A Minibinder on an OmpA Family Protein: Side Chains and Their Neighbours

The target is an OmpA family protein from Flavobacteriaceae, and the chain shown may be one domain of it. Domains of this family typically help tie the outer membrane to the cell wall. The site combines a greasy groove, lined by a helix and a strand, with a rim rich in positive charge. The binder is a 91-residue minibinder. Every structure and every outcome here is computed, not measured, so real binding remains unknown.

Target sequence: MNGTEGSKVEVASHTDSRGSRTSNQALSERRAQSVANYLISKGINSSRIVANGYGETRLKNRCADGVSCTEREHRANRRTEFRLINN

Starting binder sequence: SEEEIKKIIKVMAEVKKKLNEEGDDEEELSKEEIAARAAKELSEYLKSRGYGGLSITLSYDPKTNIFTVESPHDEINAKIIYFFLKLIGLN

Structure prediction before any mutation:
């Protein structure tokens, strides 16, 4: 059945800092859930998946509100991460 | 784009084949080791095929056990994550 009993995966989506914090939180939540929905549609048990959106709260660089950055610098923050948890 | 998606699917299939062949001759690996190896192989394969200019970044941080997929397409992100989950047997 499951070779990884007790294991879960967190799917975490992030935005860049442009736009409102509220819109970015909602967007990232929708994107994380969209990934989770795809995984479920492929047969991954929904109890194995934690989908979280973090909006702009976990930037990887200095491109926060009020900082002028290039599109490439903003793109680095638009990302999806995953990790194994509870194993 | 559809062409980029096709390229990634092909590369993932080739990485899976390589890992399966090596798995026949190796001891048990942890789920984290399998996933880390797959991320390394996929990244190197994309670079060796001249795909390193695509806006796709794969990375693994062993301190946090976080795998990062950066691409312009949510569909690609989902497919890559699914690929890793199947490699480690998470259902």
């Amino acid at each position: 059945m499951n070779g990884t009993e007790g294991s879960k995966v967190e799917v975490a989506s992030h935005t860049d800092s442009r736009g409102s914090r509220t819109s970015n939180q909602a967007l990232s939540e929708r994107r994380a859930q969209s990934v989770a929905n795809y995984l479920i549609s492929k047969g991954i048990n929904s109890s194995r998946i934690v989908a979280n959106g973090y909006g702009e709260t976990r930037l990887k660089n200095r491109c926060a509100d009020g900082v002028s950055c290039t599109e490439r610098e903003h793109r680095a923050n638009r990302r999806t991460e995953f990790r194994l948890i509870n194993n | 784009s559809e062409e980029e998606i096709k390229k990634i699917i092909k590369v993932m299939a080739e990485v899976k084949k390589k890992l399966n062949e090596e798995g026949d001759d190796e001891e048990e690996l942890s789920k984290e080791e399998i996933a880390a190896r797959a991320a390394k192989e996929l990244s190197e394969y994309l670079k060796s095929r001249g795909y390193g200019g695509l806006s796709i970044t794969l990375s693994y941080d062993p301190k946090t056990n976080i795998f990062t997929v950066e691409s312009p397409h949510d569909e690609i992100n989902a497919k890559i994550i699914y690929f890793f989950l199947k490699l480690i047997g998470l259902n």

On the target, Val9, Val35, Tyr38, Leu39, Ile44, Phe82 and Leu84 supply the greasy surface, while Arg31, Lys42, Arg48, Lys60, Arg75, Arg79 and Arg83 supply the charge. The binder's second strand runs beside the target strand holding Phe82, and its third helix covers the groove. Each variant below is compared with the reference, meaning the best design so far, which at first is the starting design. A variant becomes the reference only if it is predicted to bind better.

1. In terms of binding, is the L90V variant an improvement or a regression over the reference? Prediction: neither; it performs about on par, and the reference stays. Leu90 sits in the binder's C-terminal loop, against target Ser7 and Arg48. Val90 only grazes Val9, Ile44 and Leu84. Both side chains are nonpolar, which may be why the smaller one is tolerated.

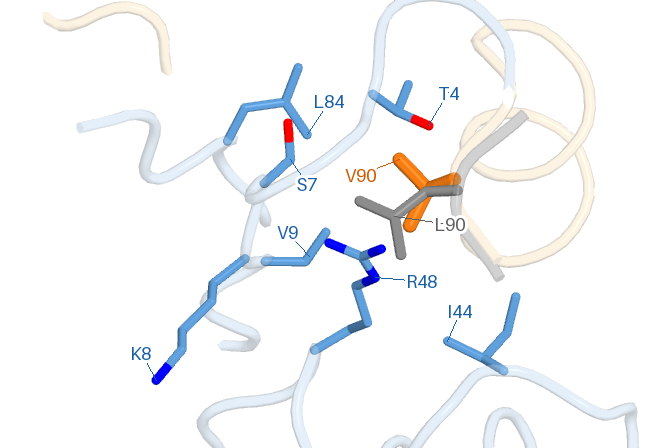
Close-up of L90V, with the old side chain in gray, the new one in orange and target residues, including Ser7, Val9, Ile44, Arg48 and Leu84, in blue. These views use one predicted model apiece and draw its polar contacts as dashes; only those that persist from model to model count as bonds in the text.

2. Could you check whether E32K gives the target a stronger partner than the reference? Prediction: no, a weaker one, so the reference stays. Glu32, on the binder's second helix, lies against target Leu84; Lys32 keeps no lasting contact with the target. The substitution also reverses the charge, which probably suits a site this rich in Arg and Lys poorly.

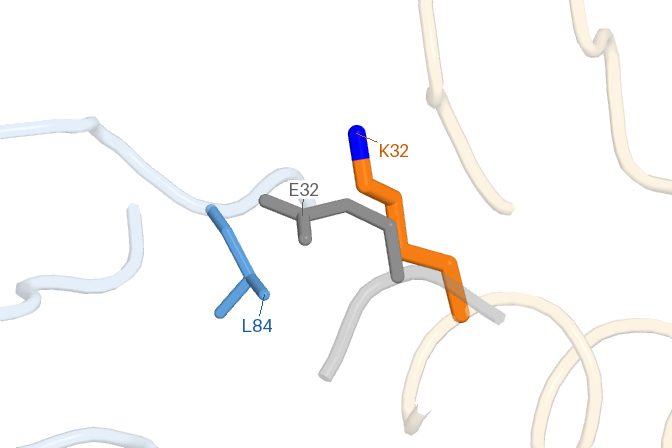
Close-up of E32K beside target Leu84.

3. Tighter or looser binding after L90S? Prediction: looser, and the reference is kept. In place of Leu90's contacts with target Ser7 and Arg48, Ser90 merely brushes Ser7 and Leu84. Binder residues Lys31 and Glu32 also lose their contacts with Thr4 and Leu84. Ser is small and polar, so it likely offers this spot too little greasy surface.

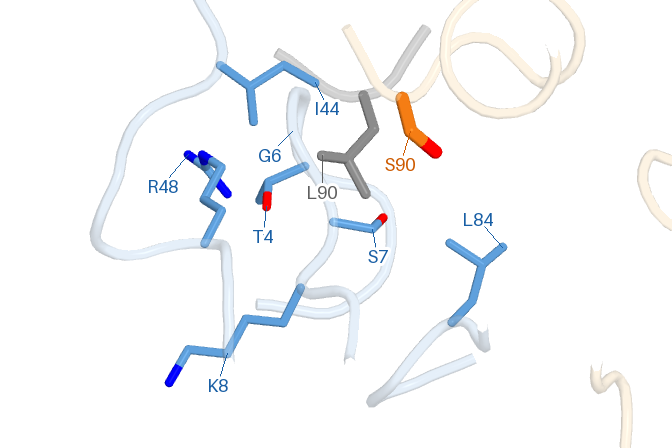
Close-up of L90S, with target residues including Ser7, Ile44, Arg48 and Leu84.

4. Is the D74E variant an improvement or a regression over the reference in binding? Prediction: neither; the two come out about level, and the reference stays. Asp74, on the binder's third helix, forms a salt bridge with target Arg31. Glu74 touches Arg31 and Val35 only lightly. It is one carbon longer but still negative, and keeping that charge near Arg31 may be enough to hold the level.

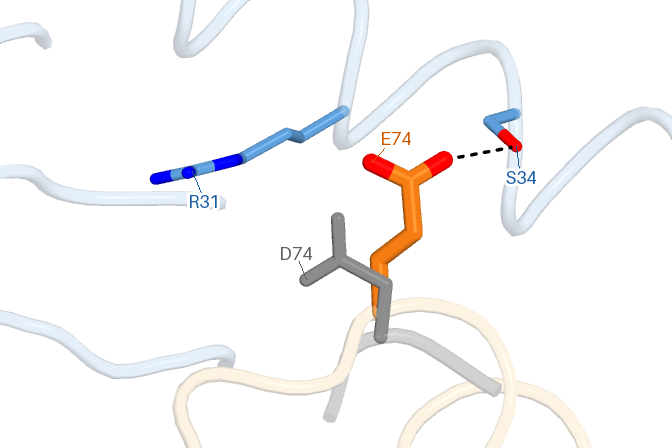
Close-up of D74E, with target Arg31 and Ser34.

5. Does E32D make the binder a stronger partner for the target than the reference? Prediction: no, a weaker one, and the reference is unchanged. Asp32 keeps the negative charge of Glu32 but is shorter, and it has no lasting contact where Glu32 met target Leu84. Position 32 may therefore need both length and negative charge. The lost Leu84 contact cannot be the whole story, since it also disappears in L90V, which holds level.

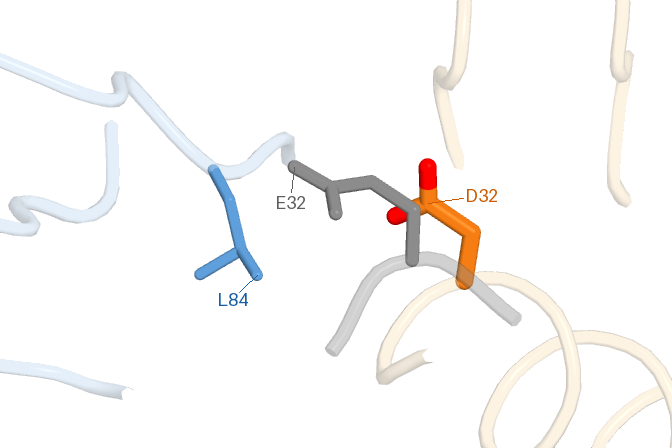
Close-up of E32D beside target Leu84.

6. Tighter or looser binding after L85E? Prediction: much looser, a large drop, so the reference stays. Leu85, on the third helix, nestles among target Val9, Leu39 and Ile44. Glu85 sits against Ile44 and Phe82 instead. Nearby Leu90 picks up new contacts, but these do not make up for the change. A charged side chain among greasy neighbours is the likely cause.

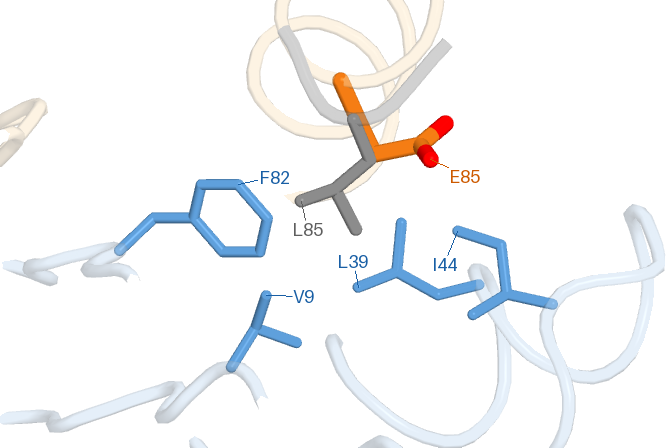
Close-up of L85E, with target Val9, Leu39, Ile44 and Phe82.

7. In binding terms, does the E70Y variant improve on the reference or regress from it? Prediction: it regresses, and the reference is kept. Glu70, on the second strand, forms a salt bridge with target Lys60 and rests on Arg79. Tyr70 lies against Ala76 and Arg79, so contact survives but the salt bridge does not. Losing a negative charge beside so many positive ones probably costs more than the aromatic ring returns.

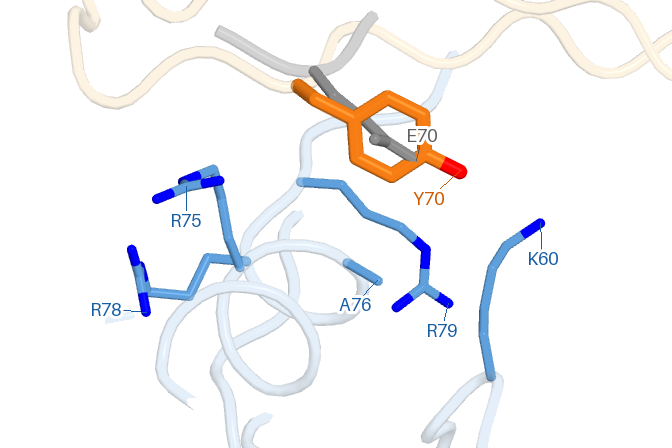
Close-up of E70Y, with target Lys60, Arg75, Ala76, Arg78 and Arg79.

8. Would F84Y give the target a stronger partner than the reference? Prediction: no, a weaker one; the reference stays. Phe84, on the third helix, rests against target Phe82, and Tyr84 does the same. What changes is an added hydroxyl, whose polarity may be unwelcome in a greasy setting. Glu32 and Leu90 on the binder also lose contacts, with Leu84 and Arg48.

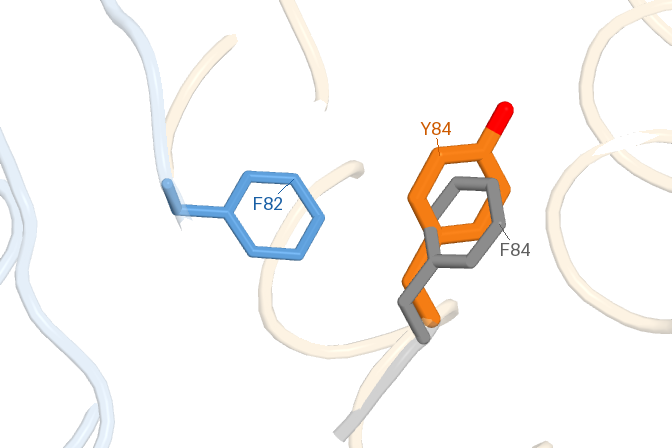
Close-up of F84Y beside target Phe82.

9. Tighter or looser binding after G89A? Prediction: looser, so the reference is kept. Gly89, in the C-terminal loop, hardly meets the target, whereas Ala89 reaches Leu84. Leu85 and Leu90 gain contacts too, with Phe82 and Ile44, while Lys31, Glu32 and Lys79 lose theirs with Thr4, Leu84 and Tyr38. This mixed exchange does not clearly explain the result.

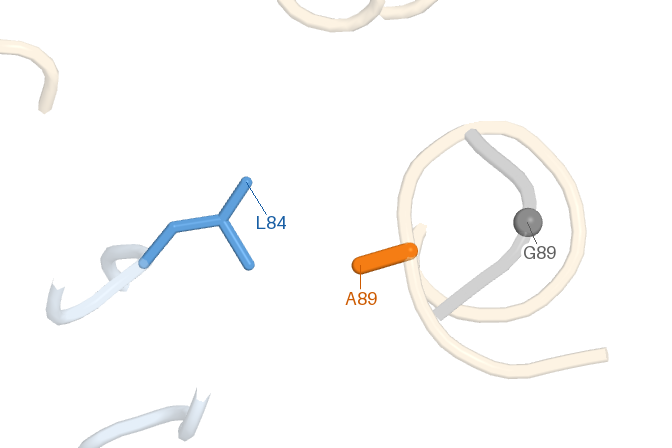
Close-up of G89A beside target Leu84, with the old binder laid onto the new pose.

10. Is the N65R variant an improvement or a regression over the reference? Prediction: neither, as it ranks about the same, and the reference stays. Asn65, on the second strand, makes only light contact with target Phe82, Arg83 and Leu84. Arg65 does likewise and also grazes Asn86. With so little contact before or after, the position probably has little influence, at least for this substitution.

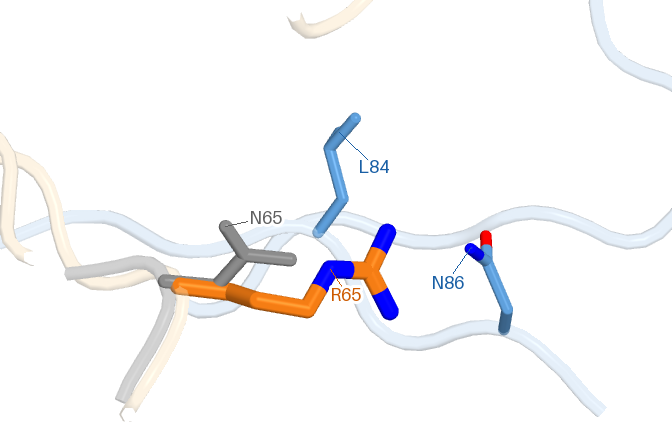
Close-up of N65R, with target Leu84 and Asn86.

11. Does I88T yield a stronger partner for the target than the reference? Prediction: no, a weaker one, and the reference is unchanged. Ile88, near the end of the third helix, lies against target Leu84, and Thr88 still does. Thr brings a hydroxyl to a greasy contact, which is a likely cost. Lys31 and Glu32 also lose contacts, with Thr4 and Leu84.

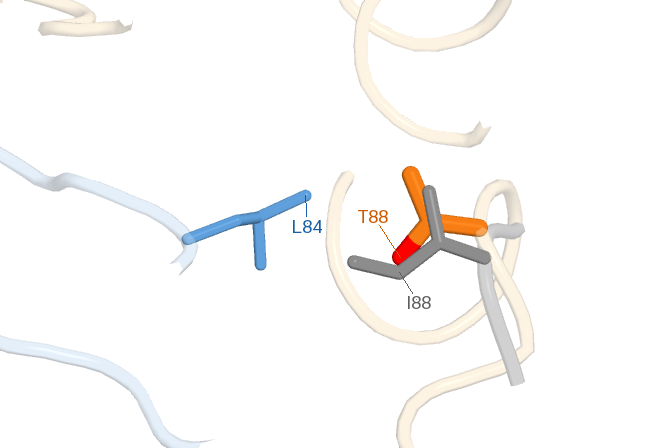
Close-up of I88T beside target Leu84.

12. Tighter or looser binding after L85M? Prediction: looser; the reference stays. Met85 keeps Leu85's contacts with target Leu39 and Ile44 and gains Phe82, but loses Val9. Elsewhere, Lys79 no longer hydrogen-bonds with Tyr38, and Glu70 leaves Arg79. Met is nonpolar too, so greasiness alone does not seem to satisfy this position; the shape of Leu may matter as well.

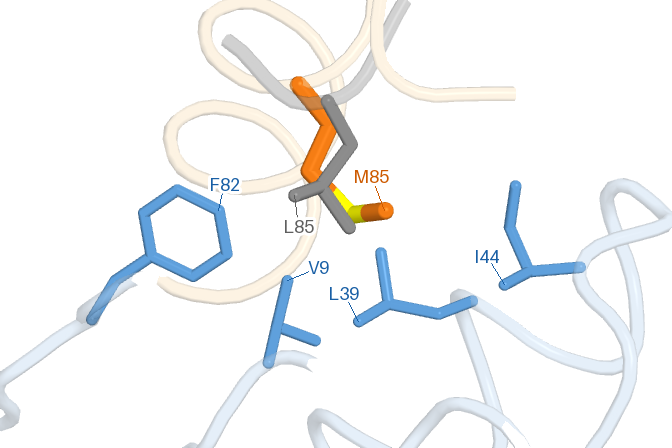
Close-up of L85M, with target Val9, Leu39, Ile44 and Phe82.

13. Set against the reference, is the D74S variant an improvement or a regression in binding? Prediction: a regression, so the reference is kept. Asp74's salt bridge with target Arg31 is gone, and Ser74 just skims Ser34 and Val35. Binder Asn77 gains a hydrogen bond with Thr80, without rescuing the ranking. Ser is uncharged, and the missing negative charge near Arg31 is the likely reason.

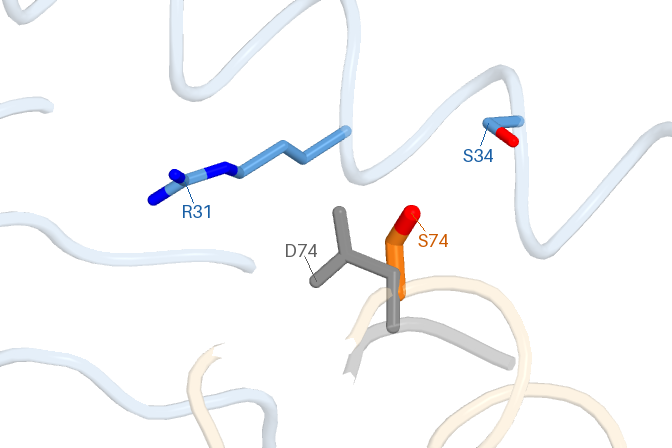
Close-up of D74S, with target Arg31 and Ser34.

14. Could I66P make a stronger partner for the target than the reference? Prediction: no, a weaker one, and the reference stays. Ile66, on the second strand, lies across target Glu81 and Arg83; Pro66 keeps only Glu81. Lys79 also loses its hydrogen bond with Tyr38, while Leu85 trades Ile44 for Phe82. The smaller nonpolar surface at position 66 may contribute, though several contacts shift at once.

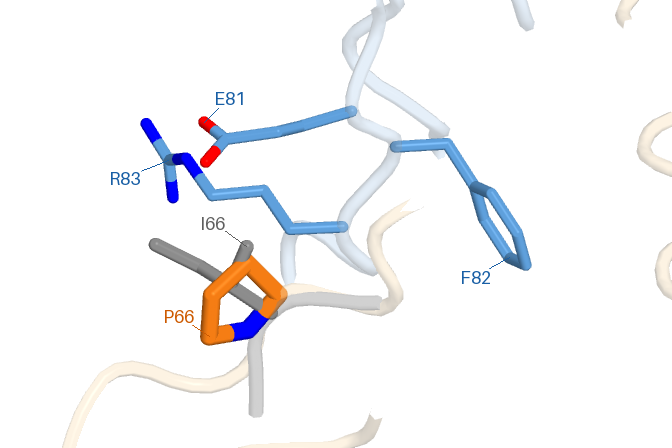
Close-up of I66P, with target Glu81, Phe82 and Arg83.

15. Tighter or looser binding after F67V? Prediction: tighter, and this variant becomes the reference. Phe67, in the middle of the second strand, pairs backbone to backbone with target Phe82 and also rests its side chain there. Val67 keeps both interactions with a smaller nonpolar side chain. Glu70 loses its contact with Arg79, so the contacts do not show where the gain comes from; perhaps the smaller side chain simply fits better.

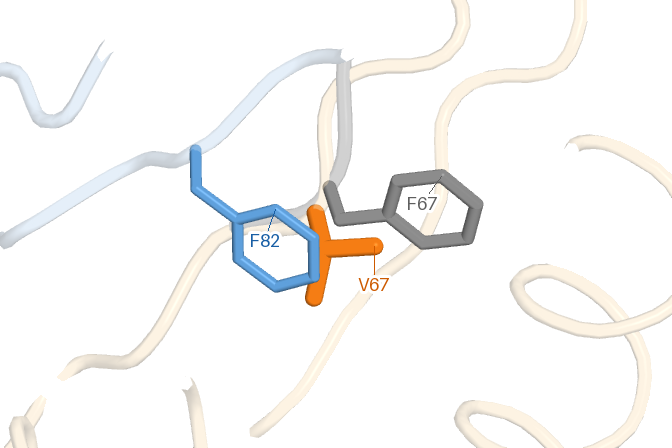
Close-up of F67V beside target Phe82.

16. With Val67 now in the reference, is the L90N variant an improvement or a regression? Prediction: a regression, and the reference, carrying F67V, stays. Here Leu90 touches target Ser7, Val9 and Arg48, but Asn90 has no lasting contact with the target. Ile81 gains Val11, which does not offset the loss. As with Ser90, a polar side chain appears to suit this spot less well than a nonpolar one.

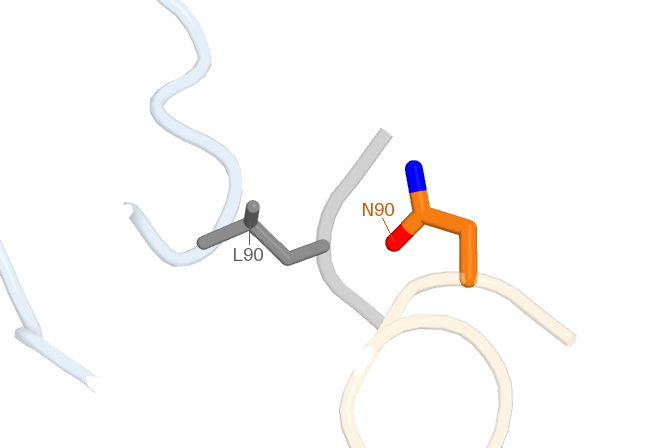
Close-up of L90N, with the old binder laid onto the new pose and no target residue close enough to be drawn.

17. Does L85W give the target a stronger partner than the reference? Prediction: no, a weaker one, so the reference is kept. Trp85 holds on to Leu85's contacts with target Val9 and Ile44, drops Leu39, and reaches Arg48 and Ile49. Leu90, meanwhile, loses Arg48. Trp is nonpolar enough but much bulkier, so size is the likelier problem.

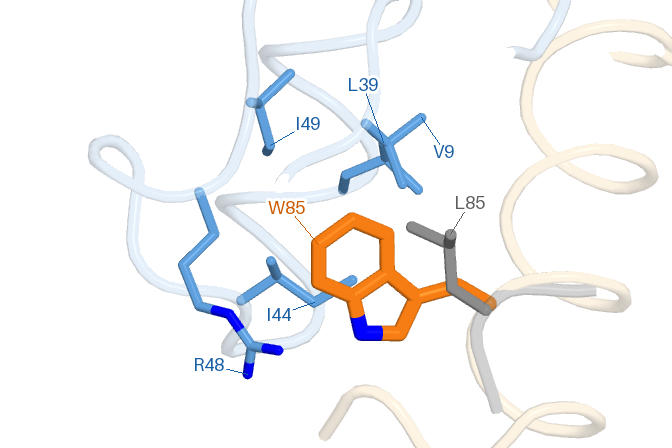
Close-up of L85W, with target Val9, Leu39, Ile44, Arg48 and Ile49.

18. Tighter or looser binding after V69I? Prediction: tighter, and the variant, now carrying F67V/V69I, becomes the reference. Val69, on the second strand, pairs backbone to backbone with target Thr80, and Ile69 keeps that pairing. Around it, Ser55 and Glu70 gain hydrogen bonds to Arg75 from their backbones, and Thr57 also bonds with Arg75. The slightly larger nonpolar side chain may help settle the strand, but the contacts do not prove it.

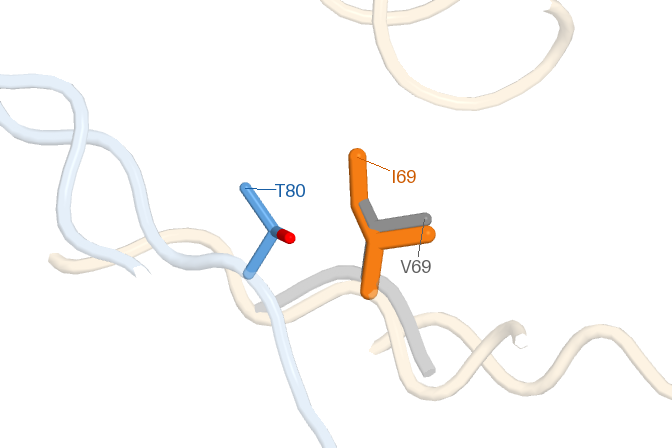
Close-up of V69I beside target Thr80.

19. Is the I81L variant an improvement or a regression over the reference? Prediction: a regression, and a large one, so the reference stays. Ile81, on the third helix, touches target Leu39 and Phe82, and so does Leu81. However, Phe84 loses Phe82 and Ile88 loses Leu84. The two side chains match in size and polarity, so their different branching may be what disturbs the helix's fit.

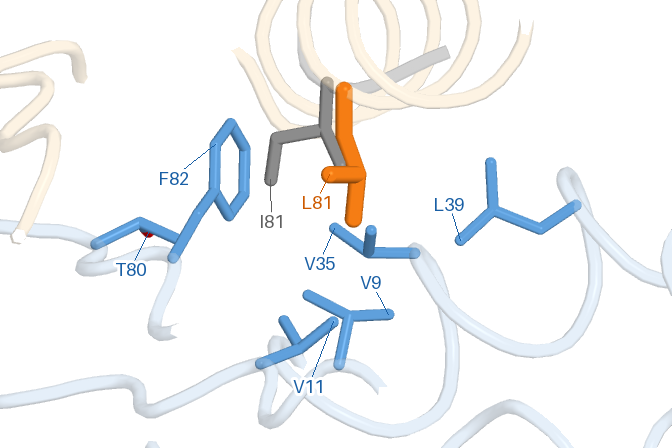
Close-up of I81L, with target residues including Val9, Val11, Val35, Leu39, Thr80 and Phe82.

The best design overall is therefore the starting binder with F67V/V69I, predicted to bind far better than the start. In its modelled interface, Glu70 forms its salt bridge with target Arg75 rather than Lys60.

Final binder sequence: SEEEIKKIIKVMAEVKKKLNEEGDDEEELSKEEIAARAAKELSEYLKSRGYGGLSITLSYDPKTNIVTIESPHDEINAKIIYFFLKLIGLN

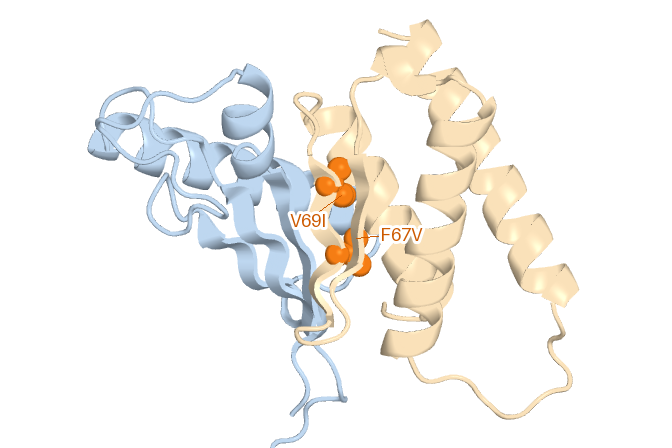
The whole final complex, with the target in pale blue, the binder in pale orange and the side chains that differ from the start as orange spheres.

What does this target want from a binder? The predictions favor a third helix with a greasy face over Val9, Leu39, Ile44, Phe82 and Leu84. Position 85 is the best tested: Leu outranks Glu, Met and Trp, so a nonpolar side chain of the right size and shape seems to be needed. Ile81, Phe84 and Ile88 also look worth keeping, though each rests on a single substitution.

On the second strand, the predictions favor Val67 and Ile69, nonpolar side chains that leave the backbone pairing with Phe82 and Thr80 in place. Ile69 was tried only with Val67 already present. Ile66 is preferred to Pro.

Around the rim, negative charge appears useful. Position 74 accepts Asp or Glu near Arg31 but not Ser, Glu70 is favored over Tyr, and Glu32 over both Lys and Asp. In the closing loop, position 90 tolerates Leu or Val, while Ser and Asn fare worse, and Gly89 is better left alone.

What to avoid, then, is charge or added polarity in the groove, loss of negative charge beside the arginines, and the assumption that a similar side chain will fit equally well. Nor is gaining a contact a guarantee: G89A and L85M each add some and still rank lower.